# Substitutions in a nanobody against a Saprospira DUF7793 protein

Our target was a DUF7793 domain-containing protein from Saprospira.

Target sequence: MEKQNYIKTPIAKAWPIAPGIIRVVYDEVITNPDDVHAHIDQLRQTFGEGLWLLSDLRQMKKTNQEVRSALSSGKIVAVGAAVIMGNGLSKIIGNLFLKFSKPKITTRIFTDEEKAIEWLKEQVVK

Starting nanobody, numbered sequentially rather than by an antibody scheme: EVQLVESGGGLVQAGGFLRLSCELRGSTISDYGMAWFRQAPGKEREFVAGMLKNPLYAEFVKGRFTISRDNAKSTVYLQMSSLKPEDTAIYFCARGSRRIVSKIPEWYDYWGRGTQVTVSS

Here is the predicted structure of the unmutated complex.
């Protein structure tokens, strides 16, 4: 029976789902950039570097520019991310996220979790 | 075939020094994460240090060990200082999957046979 490392950070729950891929499920409200810096450090110390993220933003309702800027500093931990947005409003929120965040790492938006994982597995072996 | 060969282990008194080496044969370490793990009797294998571009250390290291790599020689090193009896373990070298350095042992494709480090009090 396999056990997975599972952590809670100030802004998310995170666990490995495949070699080199970490699922990150973000909290509903994330407004303190110090919490983001602690989160990034905790991911690095727990899982390592050169990771690909399955970033689940479906629960997120409130954030700000300081948090988005702090998240972009995560390139030490991650080389790329698949971002899962919810249905309905996800197109609008996804476009705003990309436009305002200008991510420093390879980033692609999905609404289908299995397709996101498939894409990540292709990226990790490159 | 890819093989990792560790050396440099031995018996040392507390406070002493050792330098571990790990040579990769049959491939390159360039662009791969390299790591040292250790396993004491009755315990799970645990991460000690890893390196892709920057070193990553387990918290118990507390500045006592330094990982380095020489890509031209396909070799990674672990300089160990201020050794404690708690550091007694078999030390294993591992190569990661591409550009990944992880504390998760299951994410490493190749492992050496290990080298014994014994620290007497």
């Amino acid at each position: 029976m396999e056990k997975q490392n599972y952590i809670k950070t100030p802004i998310a729950k995170a666990w490995p789902i495949a070699p080199g891929i970490i699922r990150v499920v973000y909290d509903e409200v994330i407004t303190n950039p110090d919490d983001v810096h602690a989160h990034i450090d905790q991911l690095r110390q727990t899982f390592g570097e050169g990771l690909w993220l399955l970033s689940d933003l479906r629960q997120m309702k409130k954030t700000n520019q300081e948090v988005r800027s702090a998240l972009s500093s995560g390139k030490i931990v991650a080389v790329g991310a698949a971002v899962i947005m919810g249905n309905g409003l996800s197109k609008i929120i996804g476009n705003l996220f990309l436009k305002f965040s200008k991510p420093k790492i390879t980033t692609r938006i999905f609404t289908d979790e299995e397709k996101a994982i498939e894409w990540l597995k292709e990226q990790v072996v490159k | 075939e890819v093989q990792l060969v560790e050396s440099g282990g031995g018996l040392v008194q507390a406070g002493g020094f050792l330098r571990l080496s790990c040579e990769l044969r049959g491939s390159t370490i360039s662009d791969y994460g390299m790591a040292w793990f250790r396993q004491a009797p009755g315990k799970e294998r645990e991460f000690v240090a890893g390196m892709l571009k920057n070193p990553l250390y387990a918290e118990f290291v507390k500045g006592r060990f330094t990982i380095s790599r020489d890509n031209a020689k396909s070799t990674v090193y672990l300089q160990m200082s201020s050794l404690k009896p708690e550091d007694t373990a078999i030390y294993f070298c591992a190569r990661g999957s591409r550009r990944i350095v992880s504390k998760i042992p299951e994410w490493y494709d190749y492992w050496g046979r290990g080298t014994q480090v014994t620290v007497s009090s």

Every structure and every effect on binding that follows was computed, not measured.

## W107V

If tested, W107V was expected to come out behind the parent sequence, our best design so far. The binder's W107, in CDR3, had rested against target P16, A18, P19, G20, I22 and L51. With valine there, no reliable binding pose emerged. A small branched side chain probably could not cover the nonpolar patch that the broad indole ring had spanned.

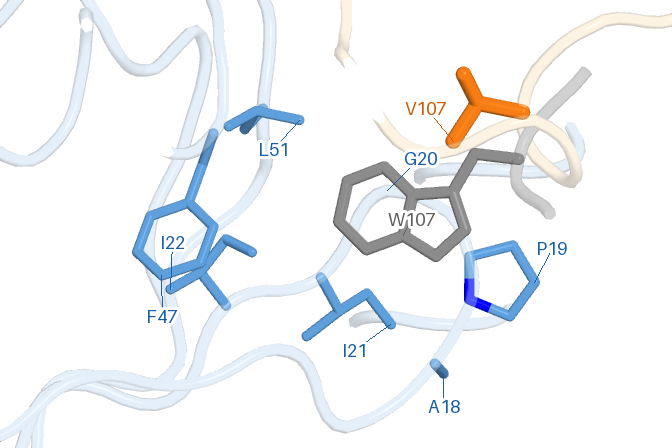
W107V, with the old side chain in gray, the new one in orange, and target residues including P19, I22 and L51 in blue. Each close-up shows one of several predicted models, with close polar atoms joined by dashes; the text counts only contacts that most of the models share.

## I100Y/I104H

Carrying I100Y/I104H, the modelled complex appeared less stable than the parent's. In the binder's CDR3, I100 had leaned on target G20, and I104 on target P16. The mutant could not be placed with confidence. Larger, more polar rings may have suited these contacts poorly, but we could not separate the two substitutions.

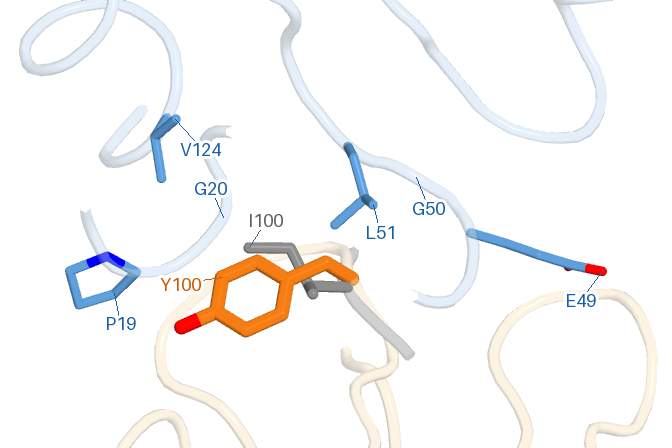
I100Y, shown with target P19, G20, G50 and L51.

## R98D

For R98D, the prediction was a probable impairment. The binder's R98 had hydrogen-bonded to the backbone of target V125, near the C-terminus, and the mutant gave no convincing complex. Aspartate is short and negatively charged, so it plausibly offered neither arginine's reach nor a useful nonpolar surface.

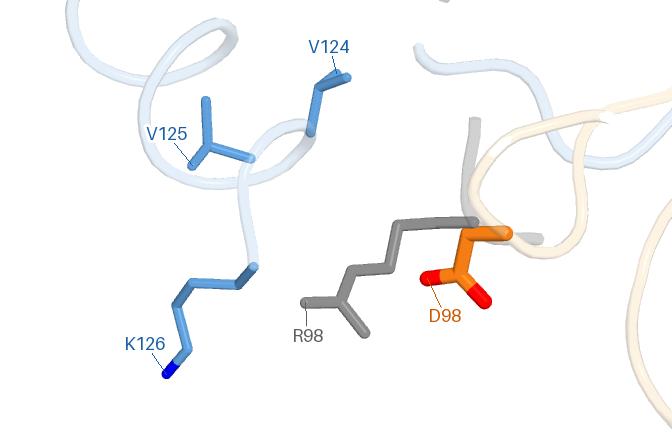
R98D beside target V124, V125 and K126.

## R98I/V101M

Put to a test, R98I/V101M was predicted to finish far ahead of the parent sequence. Binder position 98 gave up its hydrogen bond to target V125, and the isoleucine settled against target P19. The binder's M101 kept valine's backbone-to-backbone hydrogen bond with target E49 and added packing against that residue. Meanwhile, binder I100 lost contact with target G20.

The new packing seems to have outweighed those losses, although neither substitution could take the credit alone. This mutant became the parent sequence.

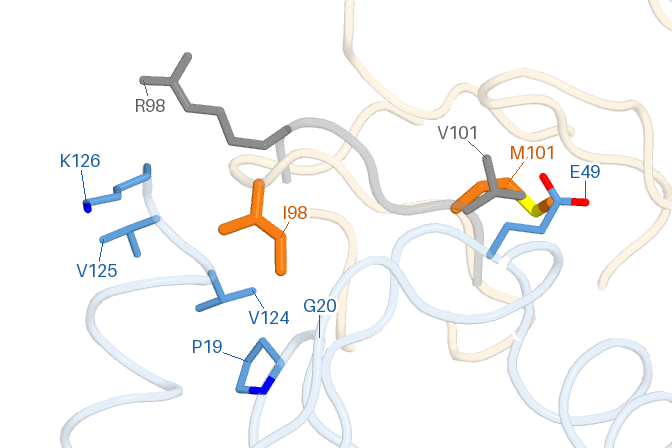
R98I/V101M among target P19, G20, E49 and V125.

## N54Y

With N54Y, the predicted complex looked less stable than the parent's. The binder's N54, in CDR2, had only grazed target R44 and E49. Tyrosine brushed those and target I76, while binder I100 regained target G20. The ring found no firm contact, but these changes did not really explain the decline.

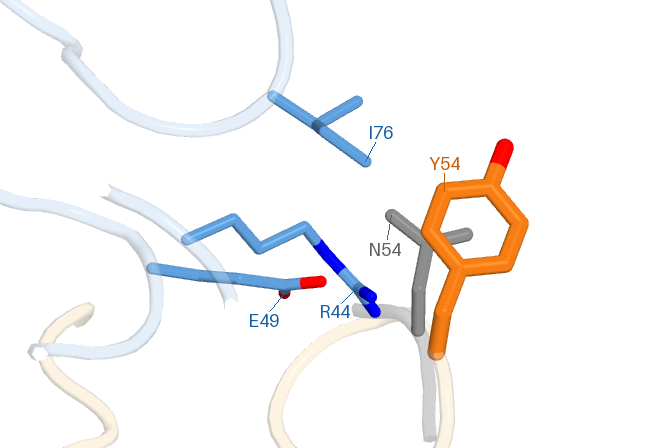
N54Y near target R44, E49 and I76.

## L56F/I100V

L56F/I100V was computed to be a probable impairment, and a large one. The binder's L56 had lain against Q45 on a target helix, and phenylalanine reached both Q45 and R44. Binder position 100 shifted from target G50 to G20.

Elsewhere, the hydrogen bond from the binder's P55 backbone to target R44 disappeared, as did the one from binder S102 to the backbone of target F47. Perhaps the pair had nudged both loops out of place, so that broader contact at one position came at the neighbours' expense.

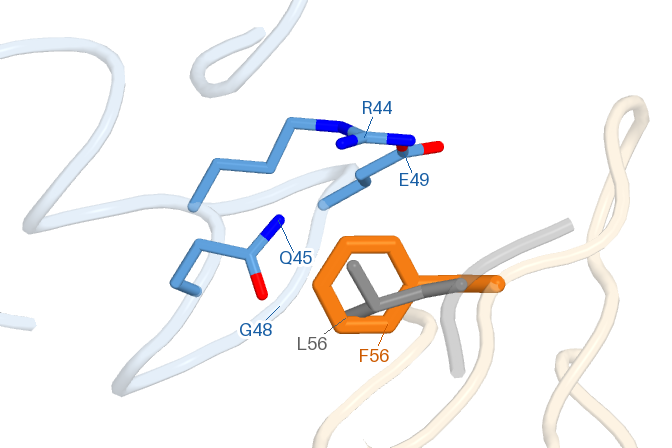
L56F with target R44, Q45, G48 and E49.

## I100V/M101K

In a test, I100V/M101K would be expected to fall far behind the parent sequence. Binder I100 had touched target G50, and binder M101 had both packed and hydrogen-bonded with target E49. The mutant had no dependable pose. You might have expected lysine to pair with that glutamate, but any such attraction did not rescue this combination.

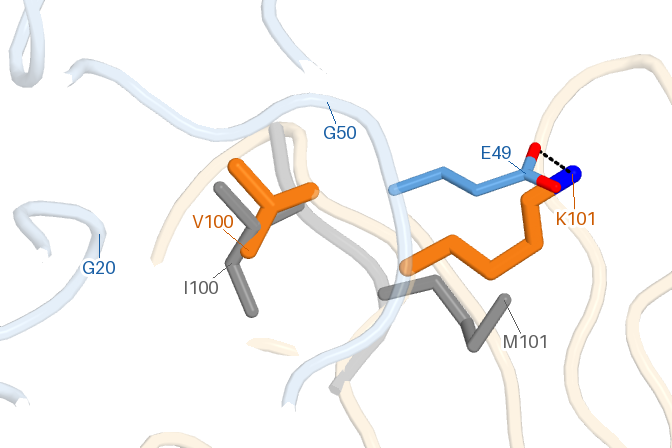
I100V/M101K alongside target G20, E49 and G50.

## I104F

Carrying I104F, the modelled complex appeared more stable than the parent's. The binder's isoleucine had contacted target P16, whereas phenylalanine lay against target N5 and F47. Binder I98 also gained packing with target V125. In exchange, binder S102 lost its hydrogen bond to target F47, and binder W107 lost target A18.

An aromatic ring beside the target's own phenylalanine was plausibly worth that price. I104F joined R98I/V101M in the parent sequence.

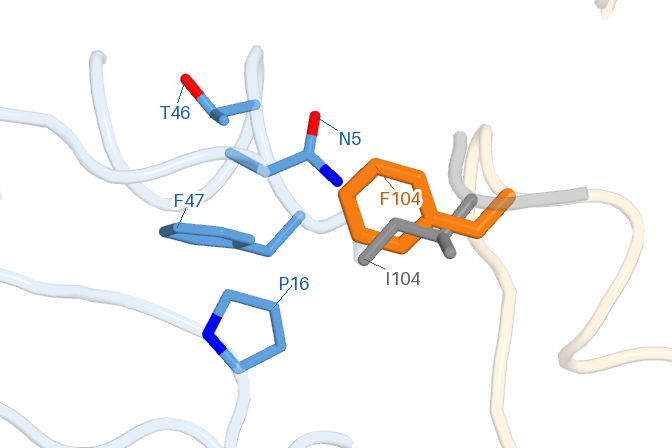
I104F with target N5, P16, T46 and F47.

## L52H/K53Y/L56Q/K103E

For L52H/K53Y/L56Q/K103E, the prediction pointed to a severe impairment. In the parent, binder L52 had packed against target E49, and the binder's K53 backbone had hydrogen-bonded to it. Target Q45 had received packing from binder L56 and a hydrogen bond to its backbone from binder K103.

No trustworthy arrangement was found for the mutant. Glutamate cannot donate lysine's hydrogen bond, and both leucines became more polar, so there were several possible causes.

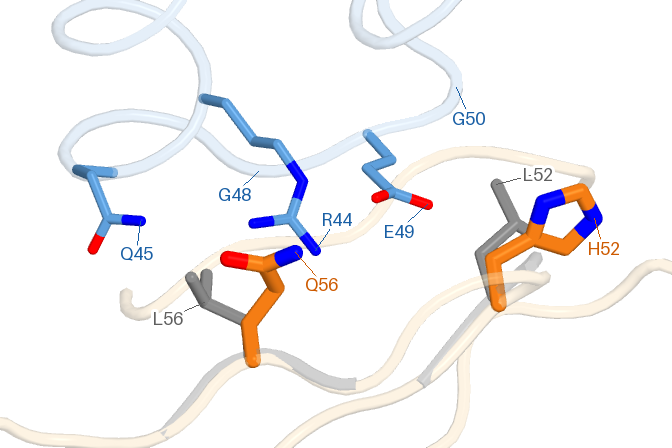
L52H and L56Q, laid onto the earlier design's pose, with target R44, Q45 and E49.

## R99H/S102W/F104N/W107H

If tested, R99H/S102W/F104N/W107H was expected to trail the parent sequence by a wide margin. Binder R99 and S102 had made only glancing contacts, but F104 had covered target N5 and F47, and W107 the patch around target P19 and I22. The mutant's placement was uncertain. Losing both hydrophobic rings was a likely cause, though the added bulk at binder position 102 may have contributed.

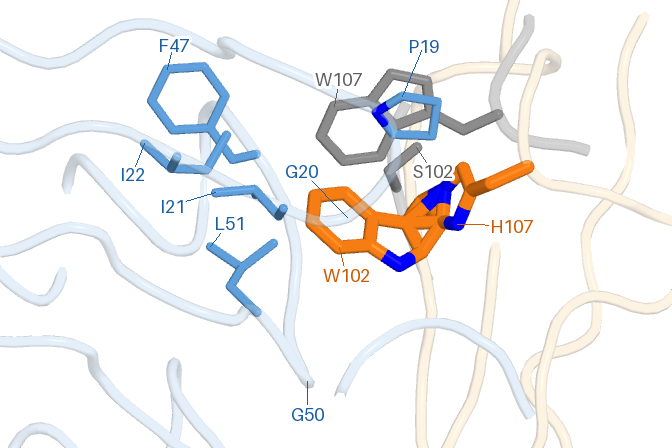
S102W and W107H amid target P19, I22, F47 and L51.

## L52N/N54S/L56T/S102Q

With L52N/N54S/L56T/S102Q, the computed complex looked far less stable than the parent's. By this stage, binder N54 was closely engaged with target E49, through packing and through backbone and side-chain hydrogen bonds. Binder L52 also met E49, L56 met target Q45, and S102 skimmed target F47 and G48.

The mutant settled into no clear pose. Smaller or more polar CDR2 side chains may have loosened the fit around target E49 and Q45, but no single substitution could be blamed.

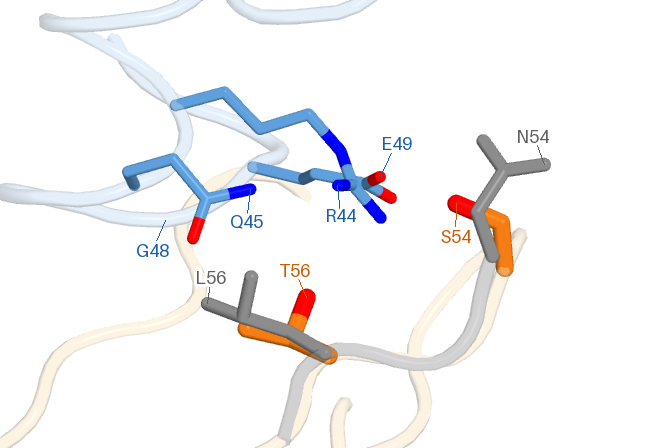
N54S and L56T, overlaid on the earlier design's pose, with target R44, Q45, G48 and E49.

## F104W

F104W came out of the modelling as a probable large impairment. The binder's tryptophan contacted target N5 and F47, just as phenylalanine had, so the contacts did not explain the result. One reading was that this site accommodated a phenyl ring better than the larger indole, and that being aromatic was not enough.

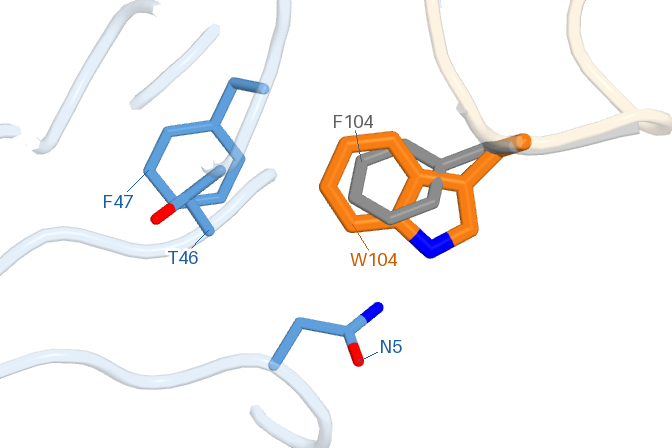
F104W next to target N5, T46 and F47.

## L56Y

Put to a test, L56Y was predicted to land far behind the parent sequence. The binder's leucine had rested on target Q45, and with tyrosine no credible pose remained. This substitution came alone, and it echoed the earlier mutant containing L56F. Together they suggested that an aromatic ring fitted poorly beside this target helix.

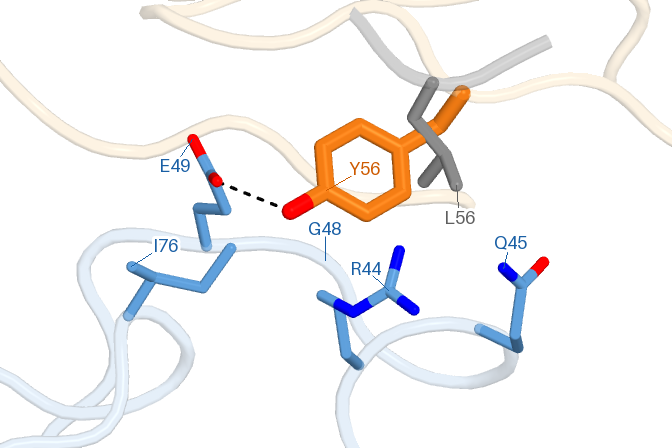
L56Y with target R44, Q45, E49 and I76.

## P55E/G96S/R99K/P105S

Carrying P55E/G96S/R99K/P105S, the predicted complex appeared more stable than the parent's. Binder E55 kept proline's backbone hydrogen bond to target R44. Binder K99 lightly touched target G50 and K126, dropping arginine's faint contact with V124, and binder positions 96 and 105 had no consistent target contact before or after.

The visible gain lay elsewhere: binder S102 recovered its hydrogen bond to the backbone of target F47. Replacing prolines and a glycine changes the shapes a loop can adopt, so the benefit may have been indirect. All four substitutions entered the parent sequence, with their individual effects unresolved.

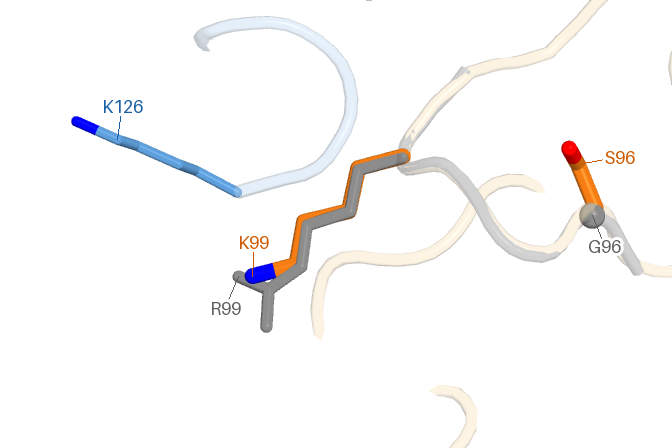
G96S and R99K, shown with target K126.

## M101V/F104G

For M101V/F104G, the forecast was a probable impairment, and a steep one. Binder M101 had packed and hydrogen-bonded with target E49, and binder F104 had lain against target N5 and F47. The mutant could not be positioned reliably. Valine had supported the backbone bond in the starting design, so lost packing, or the extra flexibility of glycine, seemed the likelier explanation.

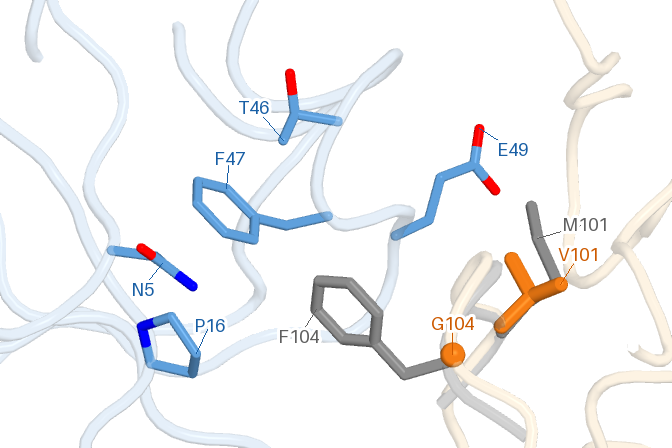
M101V/F104G with target N5, P16, F47 and E49.

## P55E/G96S/R98I/R99K/V101M/I104F/P105S

The best design carried these seven substitutions and was predicted to bind far better than the starting nanobody.

Final sequence: EVQLVESGGGLVQAGGFLRLSCELRGSTISDYGMAWFRQAPGKEREFVAGMLKNELYAEFVKGRFTISRDNAKSTVYLQMSSLKPEDTAIYFCARSSIKIMSKFSEWYDYWGRGTQVTVSS

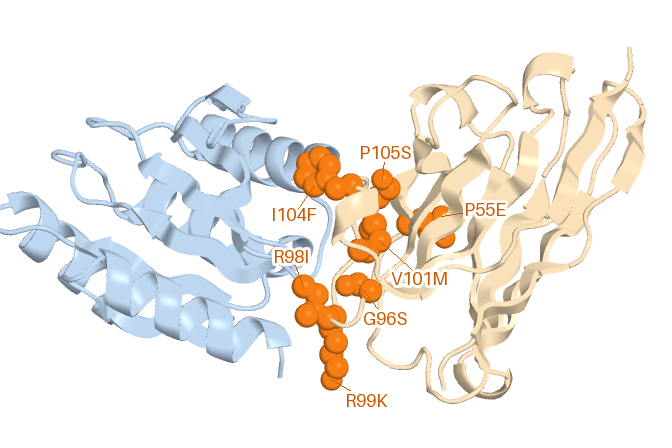
The whole final complex, with the target in pale blue, the binder in pale orange, and side chains that differ from the start as orange spheres.

So what did this target want from a binder? In CDR3, the predictions favored well-fitted hydrophobic side chains: tryptophan at 107 over target P16, P19, G20, I22 and L51, and phenylalanine at 104 against target N5 and F47. As a pair, they also favored isoleucine at 98, against target P19, V124 and V125, and methionine at 101, along target E49.

Around that packing, the favored design kept a network of hydrogen bonds, largely involving backbone. Binder K53, N54 and M101 held target E49, while binder E55, S102 and K103 bonded to target R44, F47 and Q45, respectively. Aliphatic side chains at binder 52, 56 and 100 completed the fit against target E49, Q45 and G50.

Among single substitutions in the binder, the predictions argued against valine at 107, aspartate at 98, tyrosine at 54 or 56, and tryptophan at 104. They also disfavored polar replacements for the CDR2 leucines, and polar or tiny residues at 104, although that evidence came only from combined substitutions.